# Refining a minibinder against a carboxymuconolactone decarboxylase-like protein

The target, a carboxymuconolactone decarboxylase-like domain-containing protein from Actinomycetota: MPRIKAVTTGEAGPLLRTIYWFARRRFGAVPEPVAVSAHHRGLMMASARHELAVQKASKVLPASVRELAVYRVAQSLGCSWCVDFGTMLQRLDGLDIDRLKEIDNYAESDAYSAHERLAIAYADAMTSNPVSVTDEQVAELKDVFGEKGVIELSYQIGLENMRARVNSALGIVDQGFTSGDACRIPTP

The starting 87-residue minibinder: GRPFSKEELAANLNIVADVLQEREPKMTKEQGDRAEQELKAGLEAIIAVLEAGASTAEASRIMRRMFRELYSIFPDEPRLRDFVRNQ

Computed backbone of the complex, before any changes:
Amino acid sequence: MPRIKAVTTGEAGPLLRTIYWFARRRFGAVPEPVAVSAHHRGLMMASARHELAVQKASKVLPASVRELAVYRVAQSLGCSWCVDFGTMLQRLDGLDIDRLKEIDNYAESDAYSAHERLAIAYADAMTSNPVSVTDEQVAELKDVFGEKGVIELSYQIGLENMRARVNSALGIVDQGFTSGDACRIPTP
Amino acid sequence: GRPFSKEELAANLNIVADVLQEREPKMTKEQGDRAEQELKAGLEAIIAVLEAGASTAEASRIMRRMFRELYSIFPDEPRLRDFVRNQ
Repeated sequence: MPRIKAVTTGEAGPLLRTIYWFARRRFGAVPEPVAVSAHHRGLMMASARHELAVQKASKVLPASVRELAVYRVAQSLGCSWCVDFGTMLQRLDGLDIDRLKEIDNYAESDAYSAHERLAIAYADAMTSNPVSVTDEQVAELKDVFGEKGVIELSYQIGLENMRARVNSALGIVDQGFTSGDACRIPTP
Repeated sequence: GRPFSKEELAANLNIVADVLQEREPKMTKEQGDRAEQELKAGLEAIIAVLEAGASTAEASRIMRRMFRELYSIFPDEPRLRDFVRNQ
């Protein structure tokens, strides 16, 4: 149960009611972070625009690299909502979600490519307190992904840090997107 | 058509929300997918126009287009028909 109650459909104005309909069709349920943040409509809308713009701009990294790094942040910060939603997204992108059980052993596991390992390690370095990113680490990432790739990866990891910290602080937890109870995504 | 007031834009969005909510159990997958696409396009445009400080005239034109497209998806919906015919 979130620490701030979600804005219900019955409490929602017409714009929010329409957004909720759209979200239910797309994801099978209204994402709880959206419904909780709806108490502050200005920030909810700003966040939605930012998410869409970032998604549109993030064209350089392979999906597996980006999504594994984001997943690792979610796991590390204990955002069970983020883990649930992120696992659903990986499955929809055709990625092997069974390997996620091995992610704590990513440095040794054959389930991950060398590029995926670099991304997961970078997520850990950026998420540590204090941040432990080194010059050598960034140089290696630049060699592999180019300047645009390093910026995109850094931004995605930073954005997930923000999402995970806010969701966790507000008590937003697993919503059943991966199990399918909340996700009514049509099969082909 | 004349620009809608902000209150009228809200009332028009309530009509859209009511139609979609009431029809959800019986609409086909194709109708739902088309409605979703048109709703996403309309809402994004209306929000962008209003955030840029544009007048309600542009939001009103986008709203009228959205109703016309939804009517083509649900031609048996009297609330959509009545809106389109009175514009």

The site lay on the target's helices. It combined nonpolar residues, including Pro14, Leu15, Trp21, Phe22 and Met45, with arginines at positions 17, 25, 26, 41 and 49. The binder faced it with its first two helices.

All structures and binding outcomes here came from computation, not from measurement. Each step changed the binder and compared the variant with the parent, meaning the best design up to that point.

## 1. Positions 29, 43 and 51

The combination of p.Lys29Phe, p.Leu43Gln and p.Glu51Tyr was evaluated for binding, and the prediction was unfavorable. All lay in helix 2. Tyr51 gained packing against target Leu15, Arg41 and Met45 and a hydrogen bond to that arginine, while Phe29 made a backbone hydrogen bond with target Arg25. Gln43 only grazed the target, as leucine had. The added contacts did not explain the loss, although a polar amide near target Ile19 and Phe22 may have been a poor match.

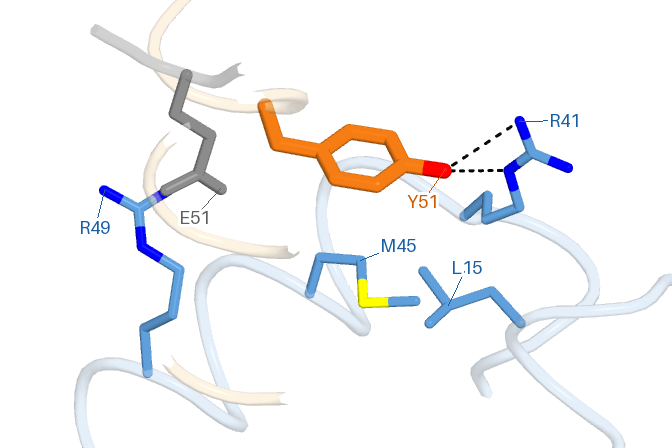
The p.Glu51Tyr change with target Leu15, Arg41, Met45 and Arg49, showing the old side chain in gray, the new one in orange and target residues in blue. The close-ups each come from a single predicted structure, whose polar contacts are dashed; only those that persist from model to model count as bonds in the text.

## 2. Position 10

Against the parent, p.Ala10Arg was predicted to win on binding. In helix 1, alanine had hardly reached target Pro14, whereas arginine packed against it, and binder Ala17 gained contact with the same proline. Arginine has a stretch of hydrocarbon beneath its charged tip, which may have supplied the reach. This variant became the parent.

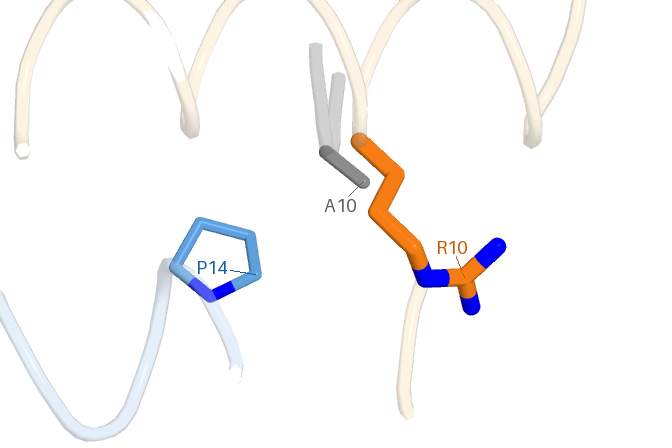
The p.Ala10Arg change beside target Pro14.

## 3. Positions 20, 39 and 51

In simulations, the variant with p.Leu20Arg, p.Leu39Met and p.Glu51Ala was predicted to bind far less favorably than the parent. It could not be placed reliably on the target. In the parent, both leucines had packed against target Trp21, and Glu51 had formed a salt bridge with target Arg41. Putting a charge into that packing while removing the bridge may have been costly, but the effects could not be separated.

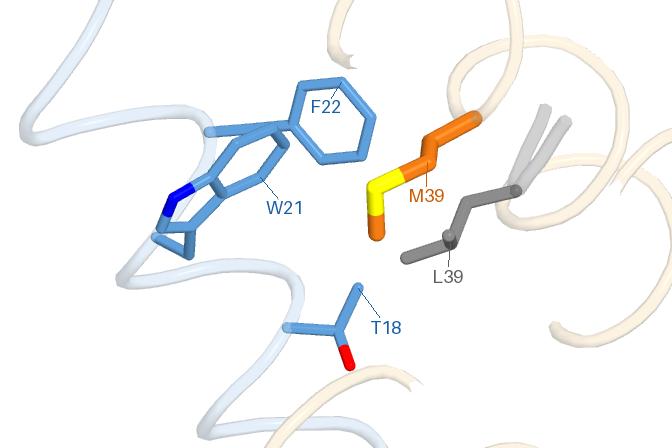
The p.Leu39Met change with target Thr18, Trp21 and Phe22.

## 4. Positions 21, 36 and 51

When p.Gln21Glu, p.Glu36Met and p.Glu51Met were evaluated together, the computed call was favorable. On helix 1, Glu21 turned a hydrogen bond with target Arg17 into a salt bridge. On helix 2, Met36 gave up a bridge to target Arg25 but packed across target Trp21, Phe22, Arg25 and Arg26. Met51 left target Leu15 and Arg41 to lie against target Met45, Ala46 and Arg49.

Flexible methionine can fit against both aromatic rings and arginine stems, which plausibly offset the lost bridges. No single change could be credited, and all three passed into the new parent.

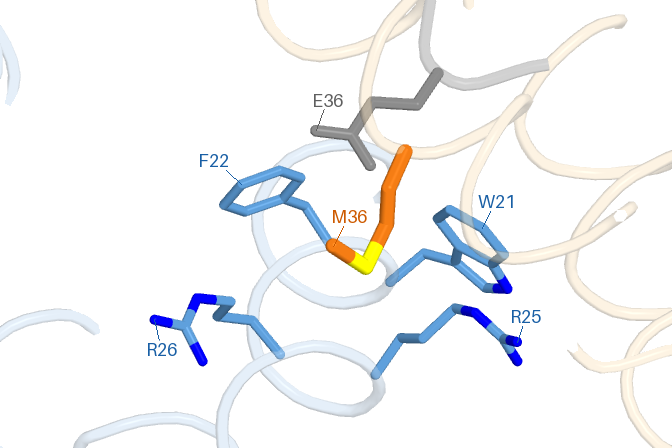
The p.Glu36Met change with target Trp21, Phe22, Arg25 and Arg26.

## 5. Position 26

Against the parent, p.Lys26Arg was expected to tie on binding. This helix 1 position kept its positive charge and made no lasting contact with the target in either form. Binder Asp33 regained a salt bridge with target Arg25, lost in step 4, without evident benefit. The parent was retained.

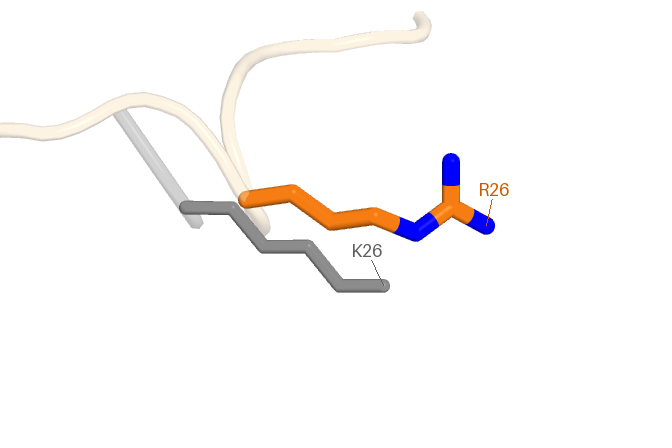
The p.Lys26Arg change, with no target residue near enough to draw.

## 6. Positions 18, 29 and 43

The variant carrying p.Asp18His, p.Lys29Val and p.Leu43Phe was modelled as binding much less favorably than the parent. Histidine lost the salt bridge that Asp18 had made with target Arg17, and binder Asn14 and Ala17 also lost contact with that arginine. Val29 made a backbone hydrogen bond with target Arg25, and Phe43 extended its packing to target Phe22. These gains apparently could not make up for the loosened hold on target Arg17.

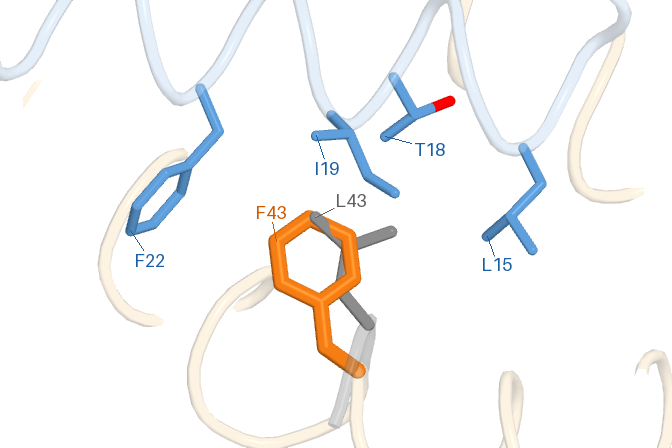
The p.Leu43Phe change with target Leu15, Thr18, Ile19 and Phe22.

## 7. Positions 27, 29 and 43

The set p.Met27Leu, p.Lys29Arg and p.Leu43Ile was evaluated, and its predicted effect on binding was neutral. Leu27, in the loop between the helices, packed on target Trp21 as methionine had. Ile43 kept contact with target Thr18 and Ile19 and added target Leu15, while Arg29 made a backbone hydrogen bond with target Arg25. Each swap preserved the side chain's character, which probably explained the tie. None was kept.

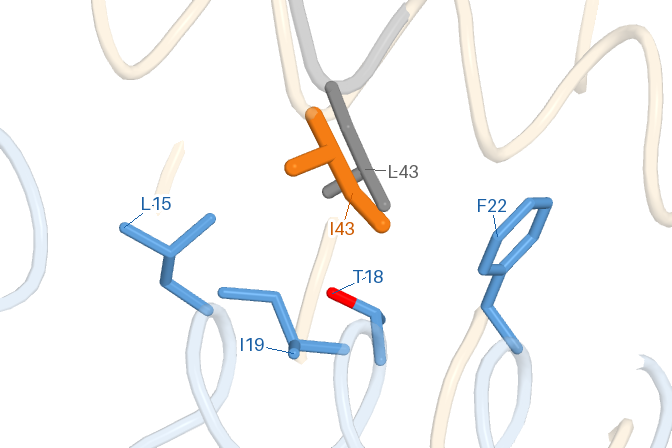
The p.Leu43Ile change with target Leu15, Thr18, Ile19 and Phe22.

## 8. Positions 10, 14 and 36

Against the parent, p.Arg10Lys with p.Asn14Lys and p.Met36Glu came out as a predicted tie. Lys10 lost the packing on target Pro14, and Lys14 replaced a hydrogen bond to target Arg17 with a nearby like charge. Glu36 lost target Trp21 but restored its salt bridge to target Arg25, as did binder Asp33. The gains and losses may have cancelled, and the parent stayed.

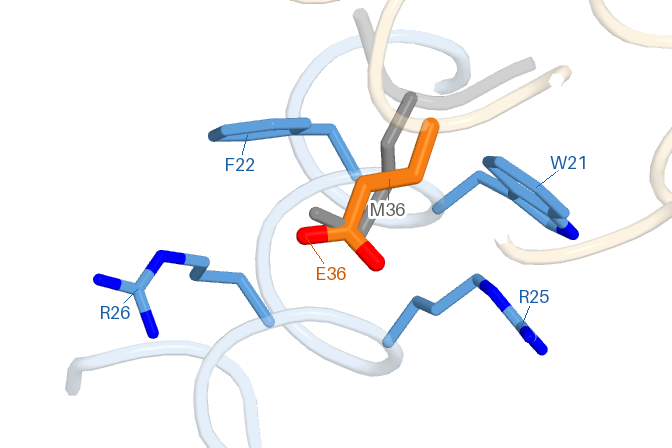
The p.Met36Glu change with target Trp21, Phe22, Arg25 and Arg26.

## 9. Positions 36, 43 and 44

In simulations of the complex, the p.Met36Glu, p.Leu43Ile and p.Glu44Asp variant was predicted to bind less favorably than the parent. Glu36 again bridged to target Arg25 but packed only on target Phe22, and Ile43 shifted from target Thr18 and Ile19 to Leu15. Asp44, one carbon shorter than glutamate, lost both the packing on target Leu52 and the salt bridge to target Lys56. Because the other two changes had appeared in ties, the shortening was the leading suspect, though it was never tested alone.

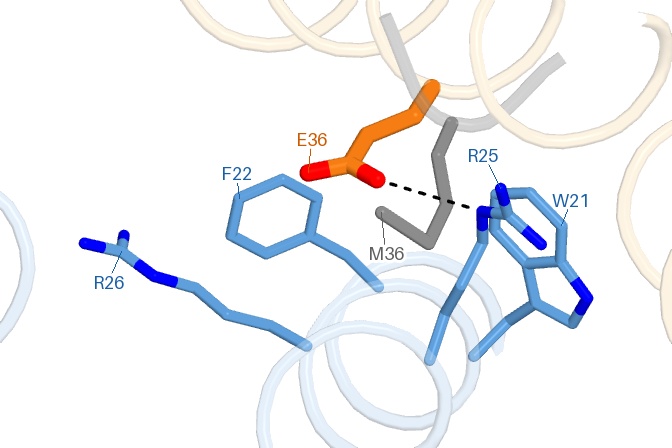
The p.Met36Glu change beside target Trp21, Phe22, Arg25 and Arg26.

## 10. Positions 13, 17 and 50

Evaluation of p.Leu13Gln, p.Ala17Glu and p.Leu50Arg gave a strongly unfavorable prediction. No dependable binding pose emerged. In the parent, Leu13 had packed on target Pro14, Leu15 and Thr18, Ala17 on target Arg17, and Leu50 on target Met45. Every change made a nonpolar contact residue polar or charged, and such groups are costly to bury without well-placed partners, a possible cause here.

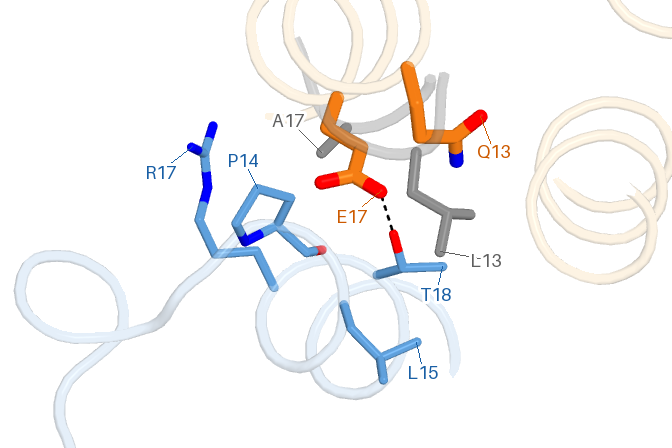
The p.Ala17Glu and p.Leu13Gln changes with target Pro14, Leu15, Arg17 and Thr18.

## 11. Positions 17, 20 and 51

Against the parent, p.Ala17Arg, p.Leu20Phe and p.Met51Phe were predicted to lose heavily. The binder's new Arg17 contacted target Thr18 and Trp21 instead of target Arg17. Phe20 still packed on target Trp21 but lost the backbone hydrogen bond, and Phe51 traded target Ala46 and Arg49 for Arg41. The whole binder shifted, pulling its Leu13 and Asn14 off target Pro14. The larger side chains may not have fitted the original arrangement.

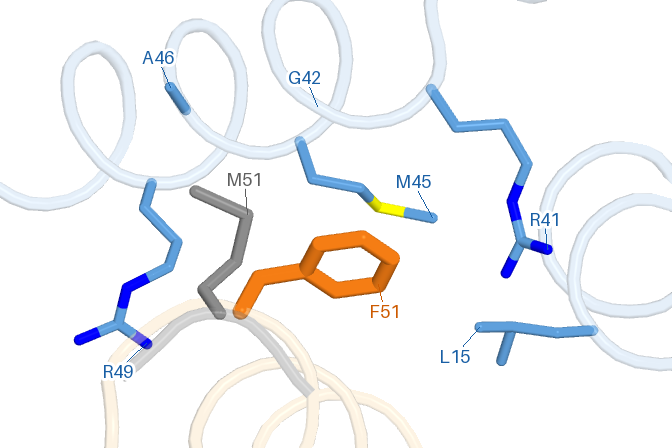
The p.Met51Phe change with target Leu15, Arg41, Gly42, Met45, Ala46 and Arg49.

## 12. Positions 21, 32 and 46

Computed binding of the p.Glu21Arg, p.Gly32Asp and p.Ile46Gln variant was far less favorable than the parent's. Its position on the target was uncertain, so only the old contacts offered clues. Glu21 had paired with target Arg17, making charge reversal a plausible source of repulsion. Gly32 had made a backbone hydrogen bond with target Arg25, where a side chain might have intruded, and Ile46 had only brushed target Leu15.

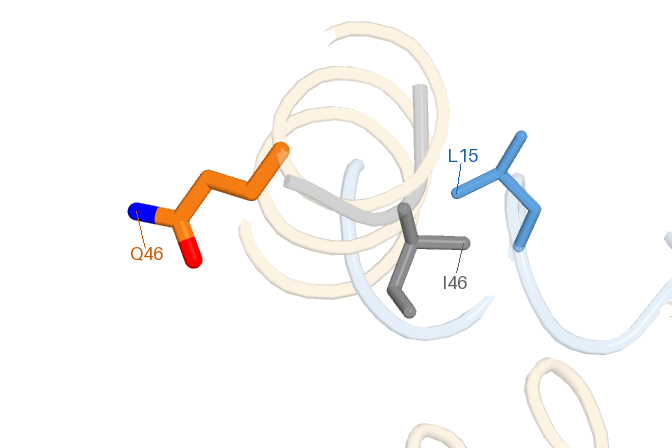
The p.Ile46Gln change near target Leu15, with the variant laid onto the parent's pose.

## 13. Position 24

The single change p.Glu24Thr was evaluated, and the computed call was neutral. Threonine kept the hydrogen bond from helix 1 to target Trp21 but lost the salt bridge to target Arg25. Binder Asp33 paired with that arginine instead, which suggested that the bridge from position 24 was replaceable. The parent kept its glutamate.

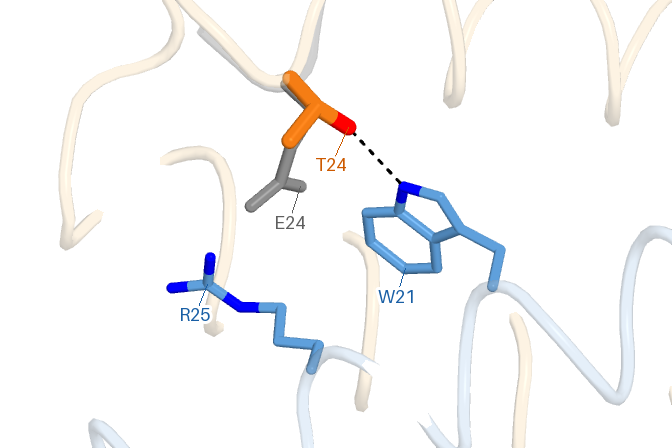
The p.Glu24Thr change with target Trp21 and Arg25.

## 14. Positions 10, 21 and 36

Against the parent, p.Arg10Ala, p.Glu21Tyr and p.Met36Glu gave a predicted draw. Ala10 packed on target Pro14 without placing a positive charge near target Arg41, so arginine's advantage in step 2 seemed to depend on context. Tyr21 replaced the salt bridge with hydrogen bonding to the backbone of target Arg17 and Trp21, plus packing on the tryptophan. Glu36 again exchanged target Trp21 for a bridge to target Arg25. The parent was unchanged.

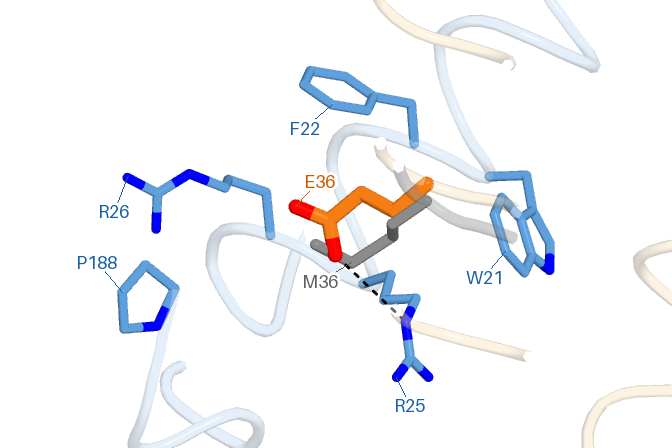
The p.Met36Glu change with target Trp21, Phe22, Arg25, Arg26 and Pro188.

## 15. Positions 13, 29 and 46

In simulations, the variant with p.Leu13Met, p.Lys29Gln and p.Ile46Leu was predicted to bind more favorably than the parent. Met13 packed on target Pro14, Leu15 and Thr18, just as leucine had. Gln29 and Leu46 stayed at the fringe, near target Arg25 and Leu15 respectively. The contacts did not account for the gain, although a subtler fit or less positive charge near the arginine may have helped. All three changes were carried forward.

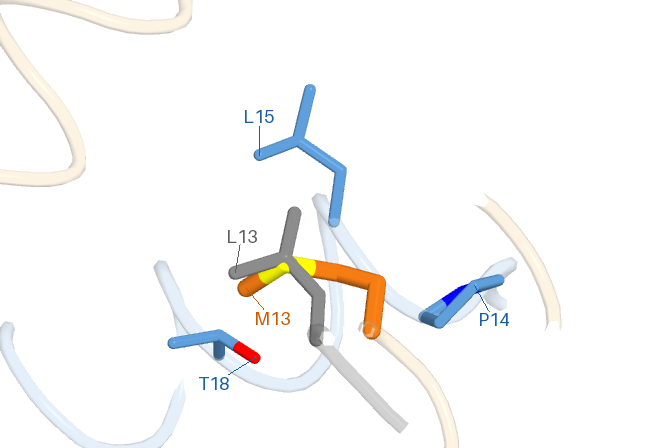
The p.Leu13Met change with target Pro14, Leu15 and Thr18.

## 16. Positions 21, 33 and 50

When p.Glu21Leu, p.Asp33Ala and p.Leu50Phe were evaluated, the binding prediction was strongly unfavorable. Leu21 packed on target Arg17 and Trp21 but offered neither a salt bridge nor the hydrogen bonding seen with tyrosine. Ala33 removed an acid near target Arg25, and Phe50 merely skimmed target Arg41. Losing negative charge opposite an arginine-rich surface was a plausible cause.

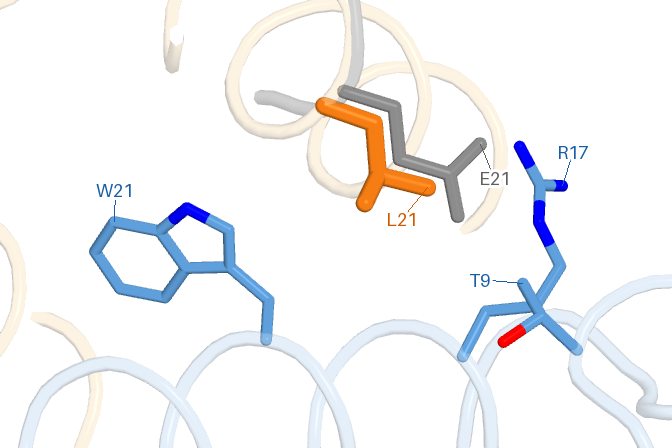
The p.Glu21Leu change with target Thr9, Arg17 and Trp21.

## 17. Positions 24, 40 and 51

Against the parent, p.Glu24Ala, p.Lys40Glu and p.Met51Arg were predicted to lose by a wide margin. Ala24 gave up the bridge to target Arg25 and, unlike threonine, the hydrogen bond to target Trp21. Glu40 packed on target Phe22 as lysine had. Arg51 lost target Met45 and Ala46 and set its charge beside target Arg49. That repulsion and the missing hydrogen bond may both have contributed.

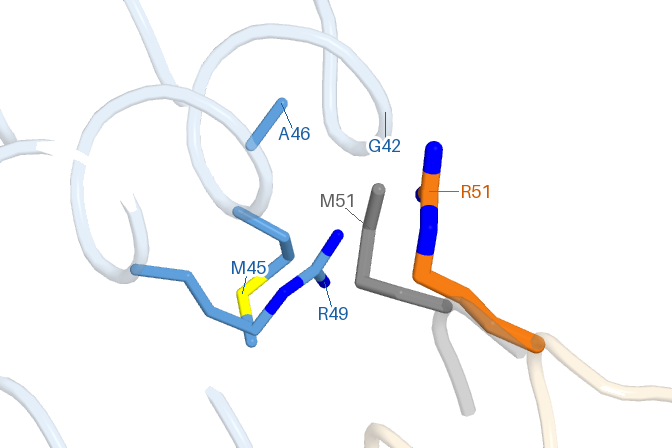
The p.Met51Arg change with target Gly42, Met45, Ala46 and Arg49.

## The final design and what the target favored

The best design came from step 15: GRPFSKEELRANMNIVADVLEEREPKMTQEQGDRAMQELKAGLEALIAVLMAGASTAEASRIMRRMFRELYSIFPDEPRLRDFVRNQ

It carried p.Ala10Arg, p.Leu13Met, p.Gln21Glu, p.Lys29Gln, p.Glu36Met, p.Ile46Leu and p.Glu51Met. It was predicted to bind far better than the starting design, with a confidently modelled interface.

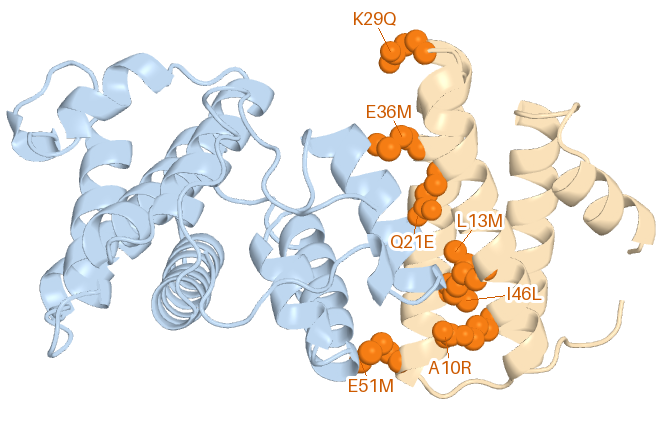
The final complex, with the target in pale blue, the binder in pale orange and side chains that differ from the start as orange spheres.

Since most changes came in groups, the preferences at individual positions remained inferences. The predictions favored nonpolar, nonaromatic side chains along the interface: binder Met13 on target Pro14, Leu15 and Thr18; Leu20, Met27 and Leu39 around target Trp21; Leu43 on target Thr18 and Ile19; and Ile47 and Met51 against target Met45 and Arg49. Binder position 36 accepted methionine or glutamate, and Arg10 helped when introduced but was not indispensable.

They also favored polar partners for target Arg17, supplied by binder Asn14, Asp18 and Glu21, with small Ala17 alongside. Binder position 24 appeared to need a hydrogen-bonding side chain for target Trp21, and position 44 the reach of glutamate.

The predictions argued against stripping acids from around target Arg17 without a polar replacement, putting arginine at binder positions 17, 20, 21, 50 or 51, and placing glutamine at 13 or 43. Aromatic rings at binder positions 20, 43, 50 and 51 appeared only in variants predicted to bind worse, even when they added contacts.